# Design review: heavy- and light-chain mutations against a PTS IIA subunit

The target is the PTS lactose/cellobiose transporter subunit IIA from Gammaproteobacteria; the sequence may be one domain of it.

Target sequence: MDISLEDIVTELVVNGGFAKSKSIMAIQCAKKGLFSDADACIKEANEALLKAHQFQTHLLHEEANGNHVSNVSLVIVHGQDHLMNAITSRDLAIEMIDMYKLIHSK

Starting antibody Fv, heavy and light chains: VH: QVQLQESGPGLVKPSQTLSLTCTVSGYSITSVQFWNWIRQHPGKGLEWIGYILSSGSTAYNPSLKSRVTISRDTSKNQFSLKLSSVTAADTAVYYCARLQVADDYWGQGTLVTVSS VL: DVVMTQSPLSLPVTLGQPASISCRSSQSLLTPDGMILVEWFQQRPGQSPRLLIYGASDRASGVPDRFSGSGSGTDFTLKISRVEAEDVGVYYCYQLARLPPTFGQGTKLEIK

Every structure and binding outcome here is a computational prediction; no experimental measurement was used. Residues are numbered sequentially along each chain.

## Round 1: heavy-chain S55V, S57R, A59V; light-chain L99Y

Three mutations fall in CDR-H2 and one in CDR-L3. Heavy-chain Ser55 grazes target Ser4 and Ile8, Ser57 hydrogen-bonds to His58 and Glu62, and Ala59 grazes His61. Light-chain Leu99 packs against His61.

It is through S55V, S57R, A59V and L99Y that the binder is modified, and its predicted affinity for the target rises. This design becomes the parent.

Arg57 now forms a salt bridge with Glu62 and a hydrogen bond to Ser4. Val59 packs against His61, and Tyr99 spreads over Thr57, His58 and His61. The added charge pairing and larger contact surfaces probably help, though their shares can't be separated.

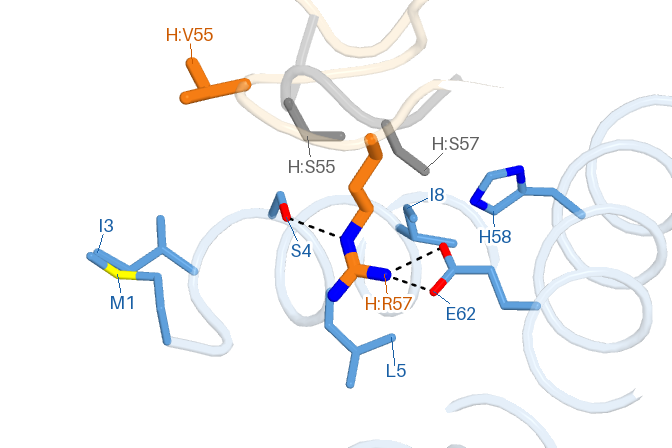
Heavy-chain S57R and S55V, with target residues including Ser4, Leu5, His58 and Glu62; the old side chains are gray, the new ones orange and the target's blue. Dashes in these pictures mark polar contacts in a single prediction; the text follows the consensus of the predictions, so the two can differ.

## Round 2: heavy-chain V32I, L99W; light-chain D33T, Y99T

Heavy-chain Val32 (CDR-H1) packs against Asp7, Glu11 and Phe55, while the backbone of Leu99 (CDR-H3) hydrogen-bonds to Gln54. Light-chain Asp33 (CDR-L1) hydrogen-bonds to His53, and Tyr99 covers Thr57, His58 and His61.

Tagged V32I, L99W, D33T and Y99T; the binder is now predicted to bind the target far less readily. The parent stays.

Trp99 loses steady contact with the target, Thr33 loses the His53 hydrogen bond, and Thr99 keeps only His61. The smaller, non-aromatic Thr99 probably covers too little, but all four mutations arrive together.

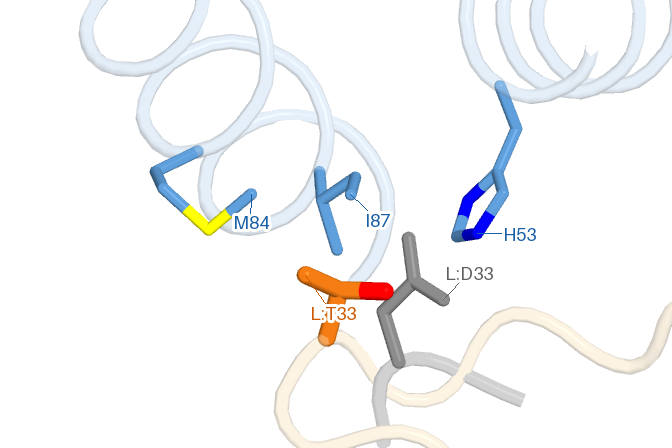
Light-chain D33T, with target residues His53, Met84 and Ile87.

## Round 3: heavy-chain S31G, Q100N; light-chain M35L, L96F

Heavy-chain Ser31 (CDR-H1) has no steady contact, and Gln100 (CDR-H3) grazes Gln54 and Phe55. Light-chain Met35 (CDR-L1) packs against Leu49, Leu50 and His53; Leu96 (CDR-L3) packs against Gln54.

Where S31G, Q100N, M35L and L96F are made, this binder's predicted affinity climbs. The result is the new parent.

Leu35 adds contact with Ile87. Phe96 reaches Thr57 and His61 as well as Gln54, and its backbone hydrogen-bonds to His61. The broader aromatic surface at 96 is a plausible contributor, even though light-chain Asp33 loses its hydrogen bond to His53.

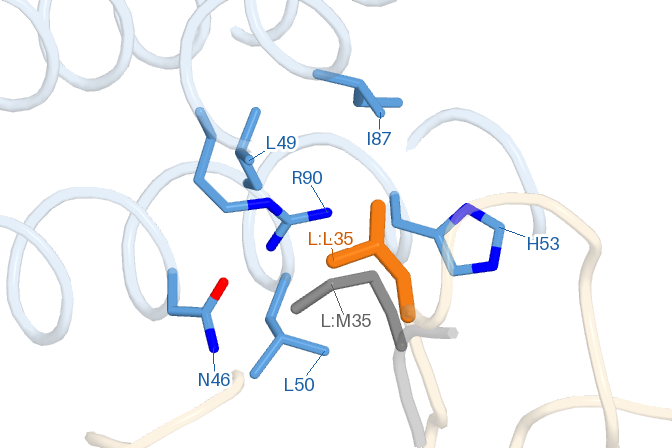
Light-chain M35L, with target residues including Leu49, Leu50, His53 and Ile87.

## Round 4: heavy-chain F34Y, Y60M, A102P; light-chain L35I

Heavy-chain Phe34 (CDR-H1) packs against Gln54, Phe55 and His58. The backbone of Tyr60 (CDR-H2) hydrogen-bonds to Asn65, and Ala102 (CDR-H3) packs against Glu47. Light-chain Leu35 sits against Leu49, Leu50, His53 and Ile87.

F34Y, Y60M, A102P and L35I — predicted call: far worse. The parent is unchanged.

Tyr34 keeps its packing and adds side-chain hydrogen bonds to the backbone of Gln54 and Phe55; Met60 and Pro102 keep their contacts. Ile35 loses Leu49 and Ile87, but that alone hardly explains so large a drop.

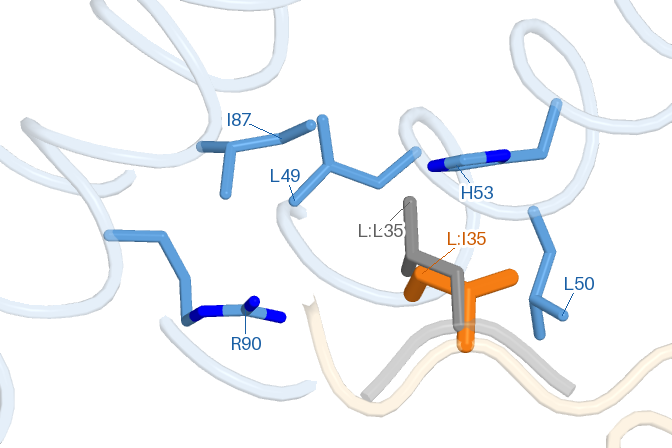
Light-chain L35I, with target residues Leu49, Leu50, His53, Ile87 and Arg90.

## Round 5: heavy-chain I29G, W35Y; light-chain D33Q, R98K

Heavy-chain Ile29 and Trp35, both in CDR-H1, have no steady target contact. Light-chain Asp33 packs against Ile87, and Arg98 (CDR-L3) grazes His61.

It is through I29G, W35Y, D33Q and R98K that the binder is modified, and its affinity for the target is predicted to rise. This version becomes the parent.

Gln33 keeps Ile87 and its backbone hydrogen-bonds to Arg90. Elsewhere, the backbone of heavy-chain Val32 hydrogen-bonds to Glu11, and Val55 gains Asp7. Removing a negative charge at light-chain 33 may help, but no variant isolates it.

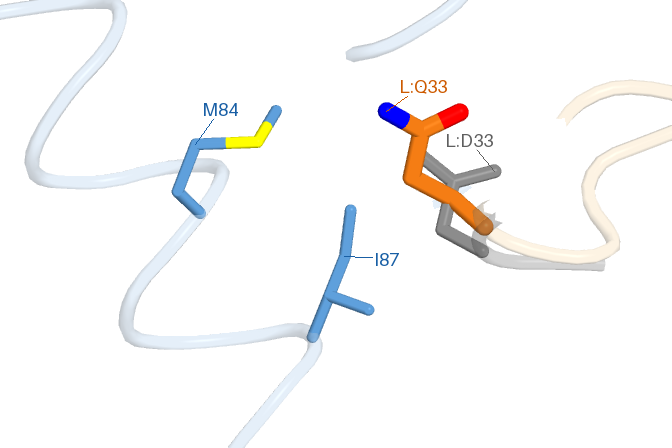
Light-chain D33Q, with target residues Met84 and Ile87.

## Round 6: heavy-chain G31Q, F34K, V59S, A102P

All four mutations are in the heavy chain. Gly31 grazes Glu11; Phe34 packs against Gln54, Phe55 and His58; Val59 packs against His61, Glu62 and Asn65; Ala102 packs against Glu47.

Tagged G31Q, F34K, V59S and A102P; the binder is now expected to bind the target far less readily. The parent stays.

Gln31 gains Glu11, Lys34 hydrogen-bonds to Gln54, and Ser59 hydrogen-bonds to His61. Pro102 still reaches Glu47. These polar gains probably don't repay the lost packing at 34 and 59.

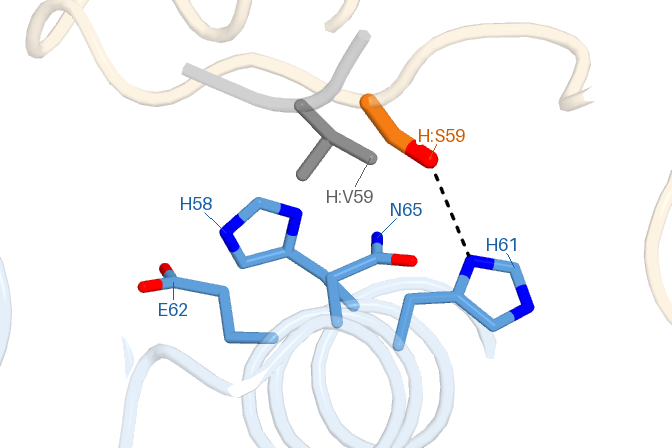
Heavy-chain V59S, with target residues His58, His61, Glu62 and Asn65.

## Round 7: heavy-chain F34K; light-chain I36K, G55R, F96D

Heavy-chain Phe34 again packs against Gln54, Phe55 and His58. Light-chain Ile36 (CDR-L1) and Gly55 (CDR-L2) graze Leu50, while Phe96 packs against Gln54, Thr57 and His61.

Where F34K, I36K, G55R and F96D are made, this binder's predicted affinity drops steeply. The parent carries on.

The model gives no reliable placement for this variant, so new contacts can't be read. Replacing two aromatic contacts with charged side chains is a likely part of the problem.

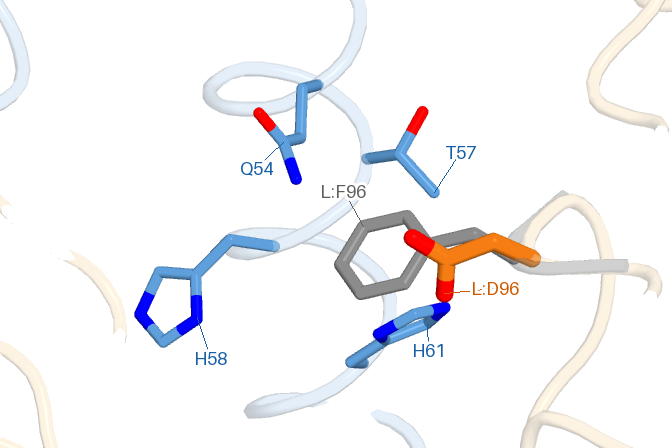
Light-chain F96D laid onto the earlier design's pose, with target residues Gln54, Thr57, His58 and His61.

## Round 8: heavy-chain Y51M, R57N; light-chain Y54F, D58G

In CDR-H2, Tyr51 hydrogen-bonds to His58 and His61, and Arg57 forms salt bridges with Asp2 and Glu62. Light-chain Tyr54 (framework) hydrogen-bonds to Glu47 and packs against Leu50; Asp58 (CDR-L2) grazes Leu50.

Y51M, R57N, Y54F and D58G — predicted call: far worse. The parent stands.

Again the modelled position is too uncertain to read contacts from. Asn57 carries no charge to pair with Asp2 and Glu62, a plausible loss among several.

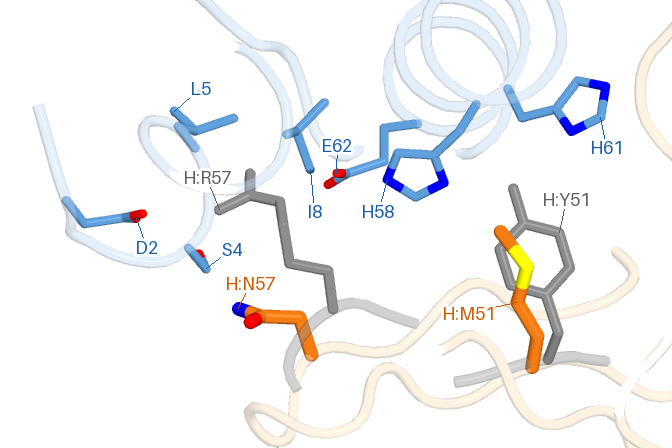
Heavy-chain R57N and Y51M laid onto the earlier design's pose, with target residues including Asp2, Ser4, His58 and Glu62.

## Round 9: heavy-chain S28Y, V55S, R57S; light-chain F96G

Heavy-chain Ser28 (CDR-H1) has no steady contact, Val55 packs against Ser4 and Asp7, and Arg57 bridges to Asp2 and Glu62. Light-chain Phe96 packs against Gln54, Thr57 and His61.

It is through S28Y, V55S, R57S and F96G that the binder is modified, and its predicted affinity for the target falls. The parent remains.

Tyr28 gains nothing steady. Ser55 adds a hydrogen bond to Ser4, and Ser57 hydrogen-bonds to His58 and Glu62, but Gly96 only grazes Thr57 and His61. Lost charge pairing and lost aromatic packing are the likely costs.

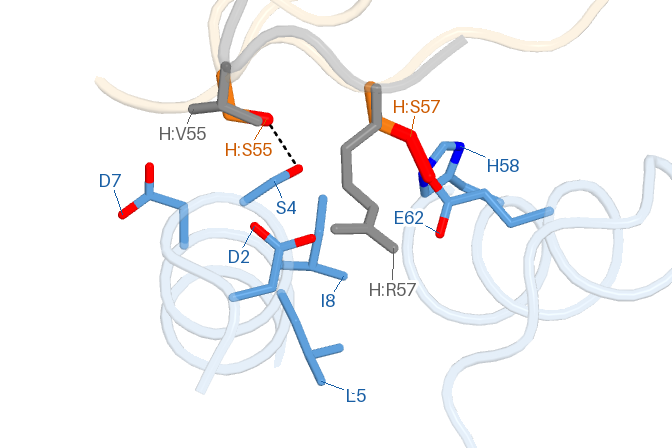
Heavy-chain R57S and V55S, with target residues including Asp2, Ser4, Asp7 and Glu62.

## Round 10: heavy-chain F34S, V101F; light-chain D58W, F96S

Phe34 and Phe96 hold the contacts already described. Heavy-chain Val101 (CDR-H3) packs against Leu50, Lys51 and Gln54, with a backbone hydrogen bond to Gln54; light-chain Asp58 grazes Leu50.

Tagged F34S, V101F, D58W and F96S; the binder is now predicted to bind the target much less readily. The parent stays.

Ser34 has no steady contact, and Ser96 retains only its backbone hydrogen bond to His61. Phe101 keeps its packing but not its backbone bond. Trp58 gains Asn46 and Leu50, probably too little to offset two lost aromatic rings.

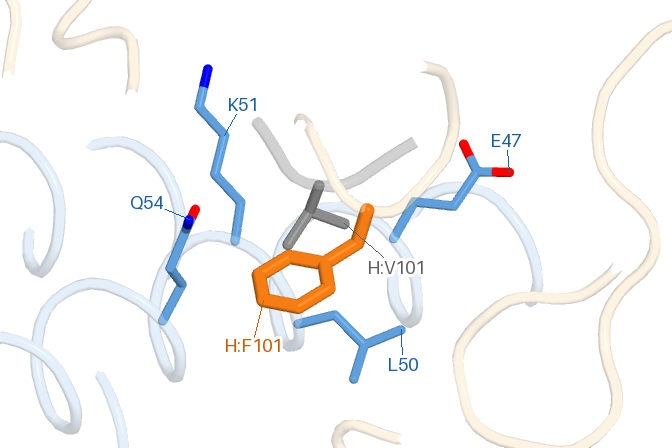
Heavy-chain V101F, with target residues Glu47, Leu50, Lys51 and Gln54.

## Round 11: heavy-chain Y51D, V59I; light-chain L35M, Y99L

Tyr51 hydrogen-bonds to His58 and His61; Val59 packs against His61, Glu62 and Asn65. Light-chain Leu35 lines Leu49, Leu50, His53 and Ile87, and Tyr99 packs against His61, Ala64 and Asn65, hydrogen-bonding to Asn65.

Where Y51D, V59I, L35M and Y99L are made, this binder's predicted affinity slips. The parent is kept.

Asp51 keeps only the His58 bond, Ile59 loses Glu62 and Asn65, and Met35 loses Ile87. Leu99 cannot replace Tyr's side-chain hydrogen bond to Asn65, one likely cost among several.

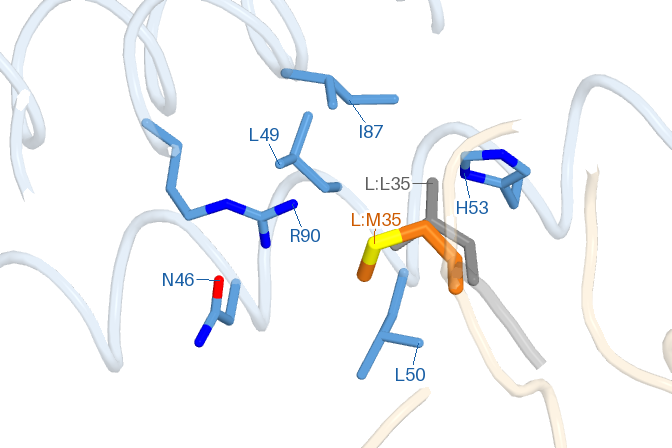
Light-chain L35M, with target residues including Leu49, Leu50, His53 and Ile87.

## Round 12: heavy-chain V59T, V101Q; light-chain L35M, A97N

Val59, Val101 and Leu35 hold their parent contacts; light-chain Ala97 (CDR-L3) grazes Thr57 and His61.

V59T, V101Q, L35M and A97N — predicted call: worse. The parent stays in place.

Thr59 only grazes its former partners, and Met35 again loses Ile87. Gln101 and Asn97 keep much the same contacts as before. Weaker packing at 59 and 35 is the likeliest reading.

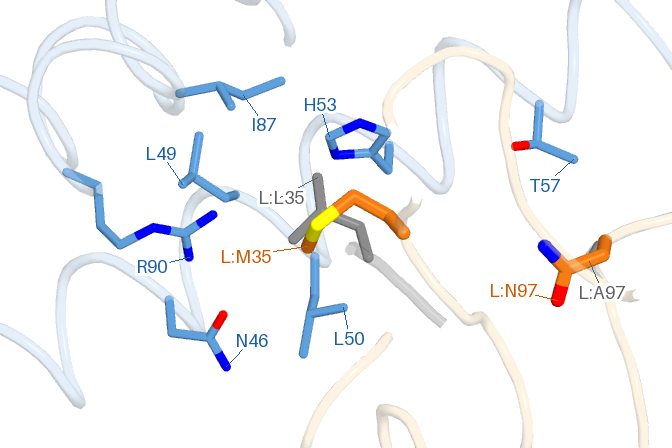
Light-chain L35M and A97N, with target residues including Leu49, His53, Thr57 and Ile87.

## Round 13: heavy-chain G29D, R57S, A102G; light-chain F96G

Heavy-chain Gly29 has no steady contact. Arg57 bridges to Asp2 and Glu62, Ala102 packs against Glu47, and light-chain Phe96 covers Gln54, Thr57 and His61.

It is through G29D, R57S, A102G and F96G that the binder is modified, and its affinity for the target is expected to fall. The parent is retained.

Ser57 keeps one hydrogen bond, to Glu62; Gly102 loses Glu47, and Gly96 only grazes Thr57 and His61. Asp29 gains nothing steady. Lost charge pairing and side-chain bulk probably both count.

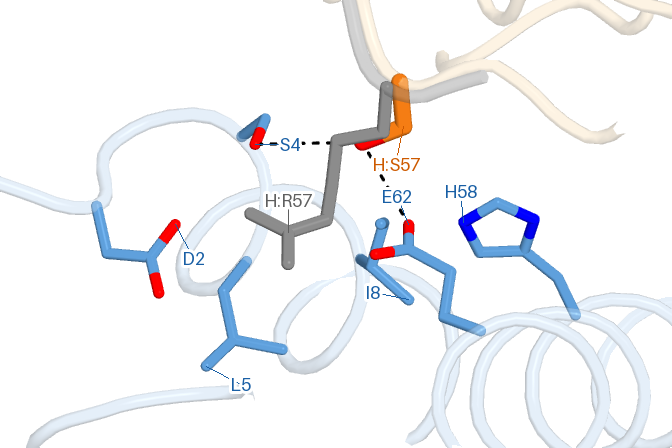
Heavy-chain R57S, with target residues including Asp2, Ser4, His58 and Glu62.

## Round 14: heavy-chain V32R, L99H; light-chain F96Q, Y99H

Val32 packs against Asp7, Glu11 and Phe55, and the backbone of heavy-chain Leu99 hydrogen-bonds to Gln54. Light-chain Phe96 and Tyr99 hold their parent contacts.

Tagged V32R, L99H, F96Q and Y99H; the binder is now predicted to bind the target far less readily. The parent stays.

Arg32 gains a salt bridge with Asp7, and heavy-chain His99 keeps its backbone bond. Gln96 hydrogen-bonds to Gln54 but loses Thr57 and its packing on His61; light-chain His99 loses the Asn65 hydrogen bond. The contacts only partly explain the size of the drop.

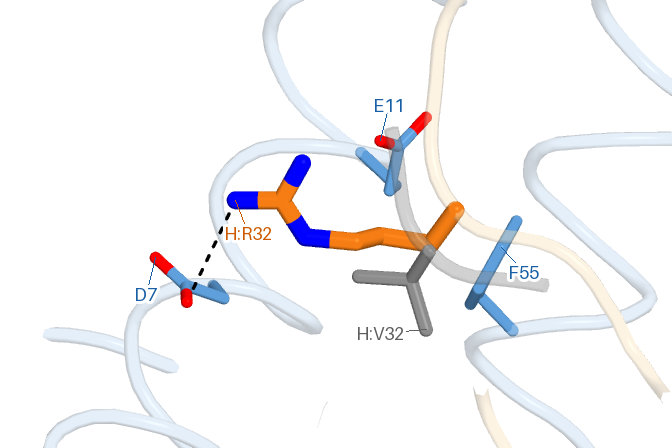
Heavy-chain V32R, with target residues Asp7, Glu11 and Phe55.

## Round 15: heavy-chain Y60W; light-chain G55A, D58S, A97V

The backbone of heavy-chain Tyr60 hydrogen-bonds to Asn65. Light-chain Gly55 and Asp58 graze Leu50, and Ala97 grazes Thr57 and His61.

Where Y60W, G55A, D58S and A97V are made, this binder's predicted affinity is preserved. With no gain, the parent stays.

Trp60 keeps the backbone bond, Ala55 packs against Leu50, Ser58 loses steady contact, and Val97 changes little. The replaced side chains contribute little to the parent's contacts, which probably explains the tolerance.

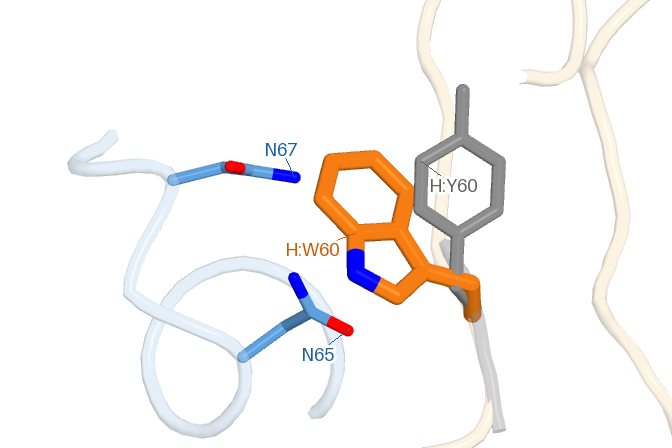
Heavy-chain Y60W, with target residues Asn65 and Asn67.

## Round 16: heavy-chain V32F, Y60H; light-chain L35M, L37F

Val32, Tyr60 and Leu35 hold their parent contacts. Light-chain Leu37 (CDR-L1) packs against His53, Gln54 and Thr57.

V32F, Y60H, L35M and L37F — predicted call: far worse. The parent is unchanged.

Phe32 keeps its packing but loses the backbone bond to Glu11, and His60 loses its own to Asn65. Met35 loses Leu50; Phe37 gains Leu50 but gives up Gln54 and Thr57. Heavy-chain Val55 also loses Ser4 and Asp7. The larger rings may fit poorly here.

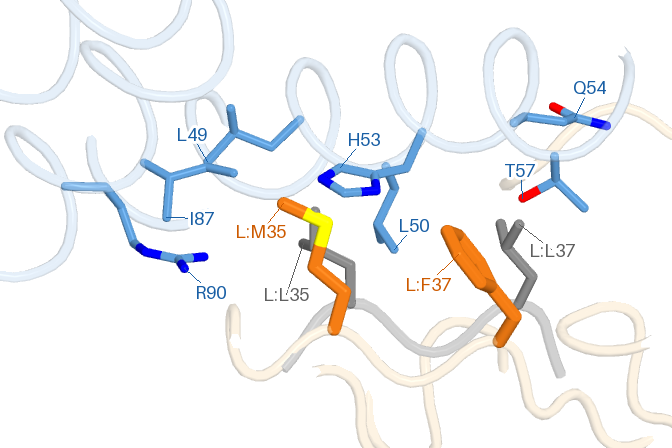
Light-chain L35M and L37F, with target residues including Leu50, His53, Gln54 and Thr57.

## Round 17: heavy-chain F34T, Y51H, R57F, A102H

These heavy-chain positions meet the target at Gln54, Phe55 and His58 (Phe34), His58 and His61 (Tyr51), Asp2, Ser4 and Glu62 (Arg57), and Glu47 (Ala102).

It is through F34T, Y51H, R57F and A102H that the binder is modified, and its predicted affinity for the target falls sharply. The parent remains.

No dependable arrangement emerges from the model, so the new contacts stay unknown. Phe57 cannot form Arg's salt bridges, and Thr34 lacks an aromatic ring; both are plausible costs.

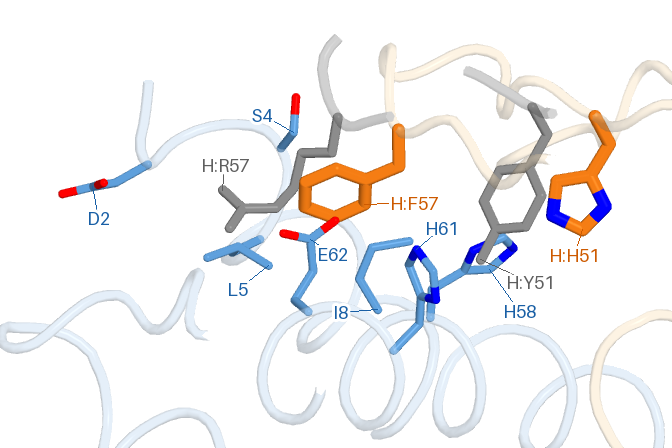
Heavy-chain R57F and Y51H, with target residues including Asp2, Ser4, His58 and Glu62.

## Round 18: heavy-chain R57K, T58I; light-chain Y54G, G55S

Arg57 bridges to Asp2 and Glu62 and hydrogen-bonds to Ser4; the backbone of Thr58 (CDR-H2) hydrogen-bonds to Asn67. Light-chain Tyr54 bonds to Glu47 and packs against Leu50, which Gly55 grazes.

Tagged R57K, T58I, Y54G and G55S; the binder is now predicted to bind the target far less readily. The parent stays.

Lys57 keeps both salt bridges but loses the Ser4 hydrogen bond. Ile58 loses its backbone bond, and Gly54 has no steady contact, while Ser55 packs against Leu50. Losing Tyr54's side chain is a likely major cost, though not an isolated one.

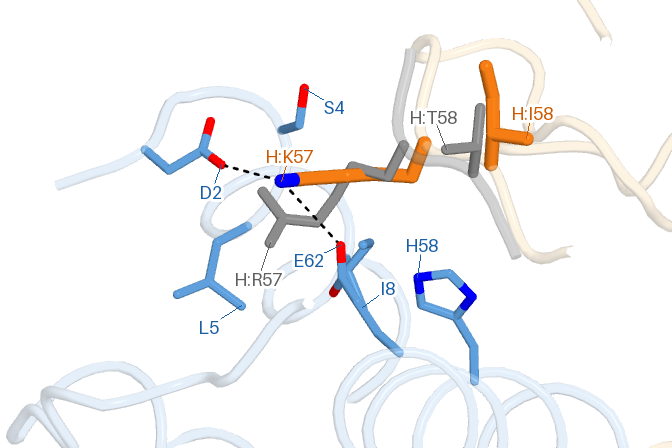
Heavy-chain R57K and T58I, with target residues including Asp2, Ser4, His58 and Glu62.

## The design that stands

The best design overall is the parent set in round 5, combining the mutations of rounds 1, 3 and 5. It is predicted to bind far better than the starting antibody.

Final heavy and light chains: VH: QVQLQESGPGLVKPSQTLSLTCTVSGYSGTGVQFYNWIRQHPGKGLEWIGYILSVGRTVYNPSLKSRVTISRDTSKNQFSLKLSSVTAADTAVYYCARLNVADDYWGQGTLVTVSS VL: DVVMTQSPLSLPVTLGQPASISCRSSQSLLTPQGLILVEWFQQRPGQSPRLLIYGASDRASGVPDRFSGSGSGTDFTLKISRVEAEDVGVYYCYQFAKYPPTFGQGTKLEIK

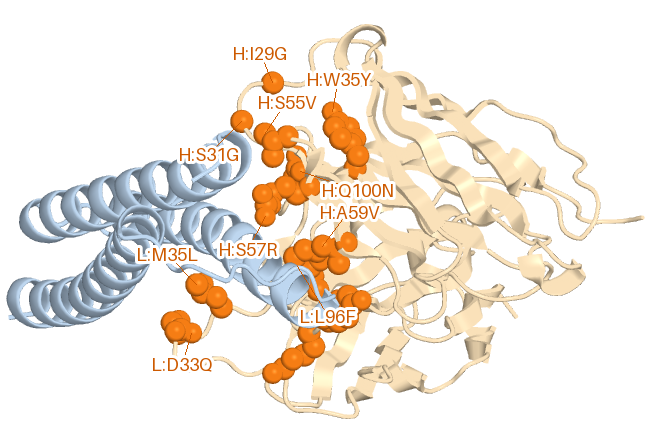
The whole final complex, with the target pale blue, the binder pale orange and the side chains that differ from the start shown as orange spheres.

## What this target wants from a binder

The predictions favor a mostly nonpolar and aromatic surface, edged by well-placed charge. Because mutations always came in groups, these are preferences, not isolated effects.

In the heavy chain, keep Phe34 against Gln54, Phe55 and His58: Tyr, Lys, Ser and Thr all appear in weaker designs. Keep Arg57 near Asp2 and Glu62; Ser, Asn, Phe and even Lys fare worse in their combinations. Tyr51 suits the two histidines, His58 and His61. Val is favored at 32, 59 and 101, and Ala at 102, where neither larger nor smaller replacements accompany a gain.

In the light chain, Leu35 suits the pocket of Leu49, Leu50, His53 and Ile87 better than Met or Ile. Phe96 and Tyr99 favor aromatic contact around His61, with Tyr99 also hydrogen-bonding to Asn65. Tyr54 deserves keeping for Glu47 and Leu50.

Avoid trading these aromatic residues for small or charged ones, and don't assume that a new hydrogen bond or salt bridge repays lost packing. Heavy-chain Trp60 and light-chain Ala55, Ser58 and Val97 are tolerated together, so those positions offer some freedom, though other replacements at 55, 58 and 60 sit in weaker designs.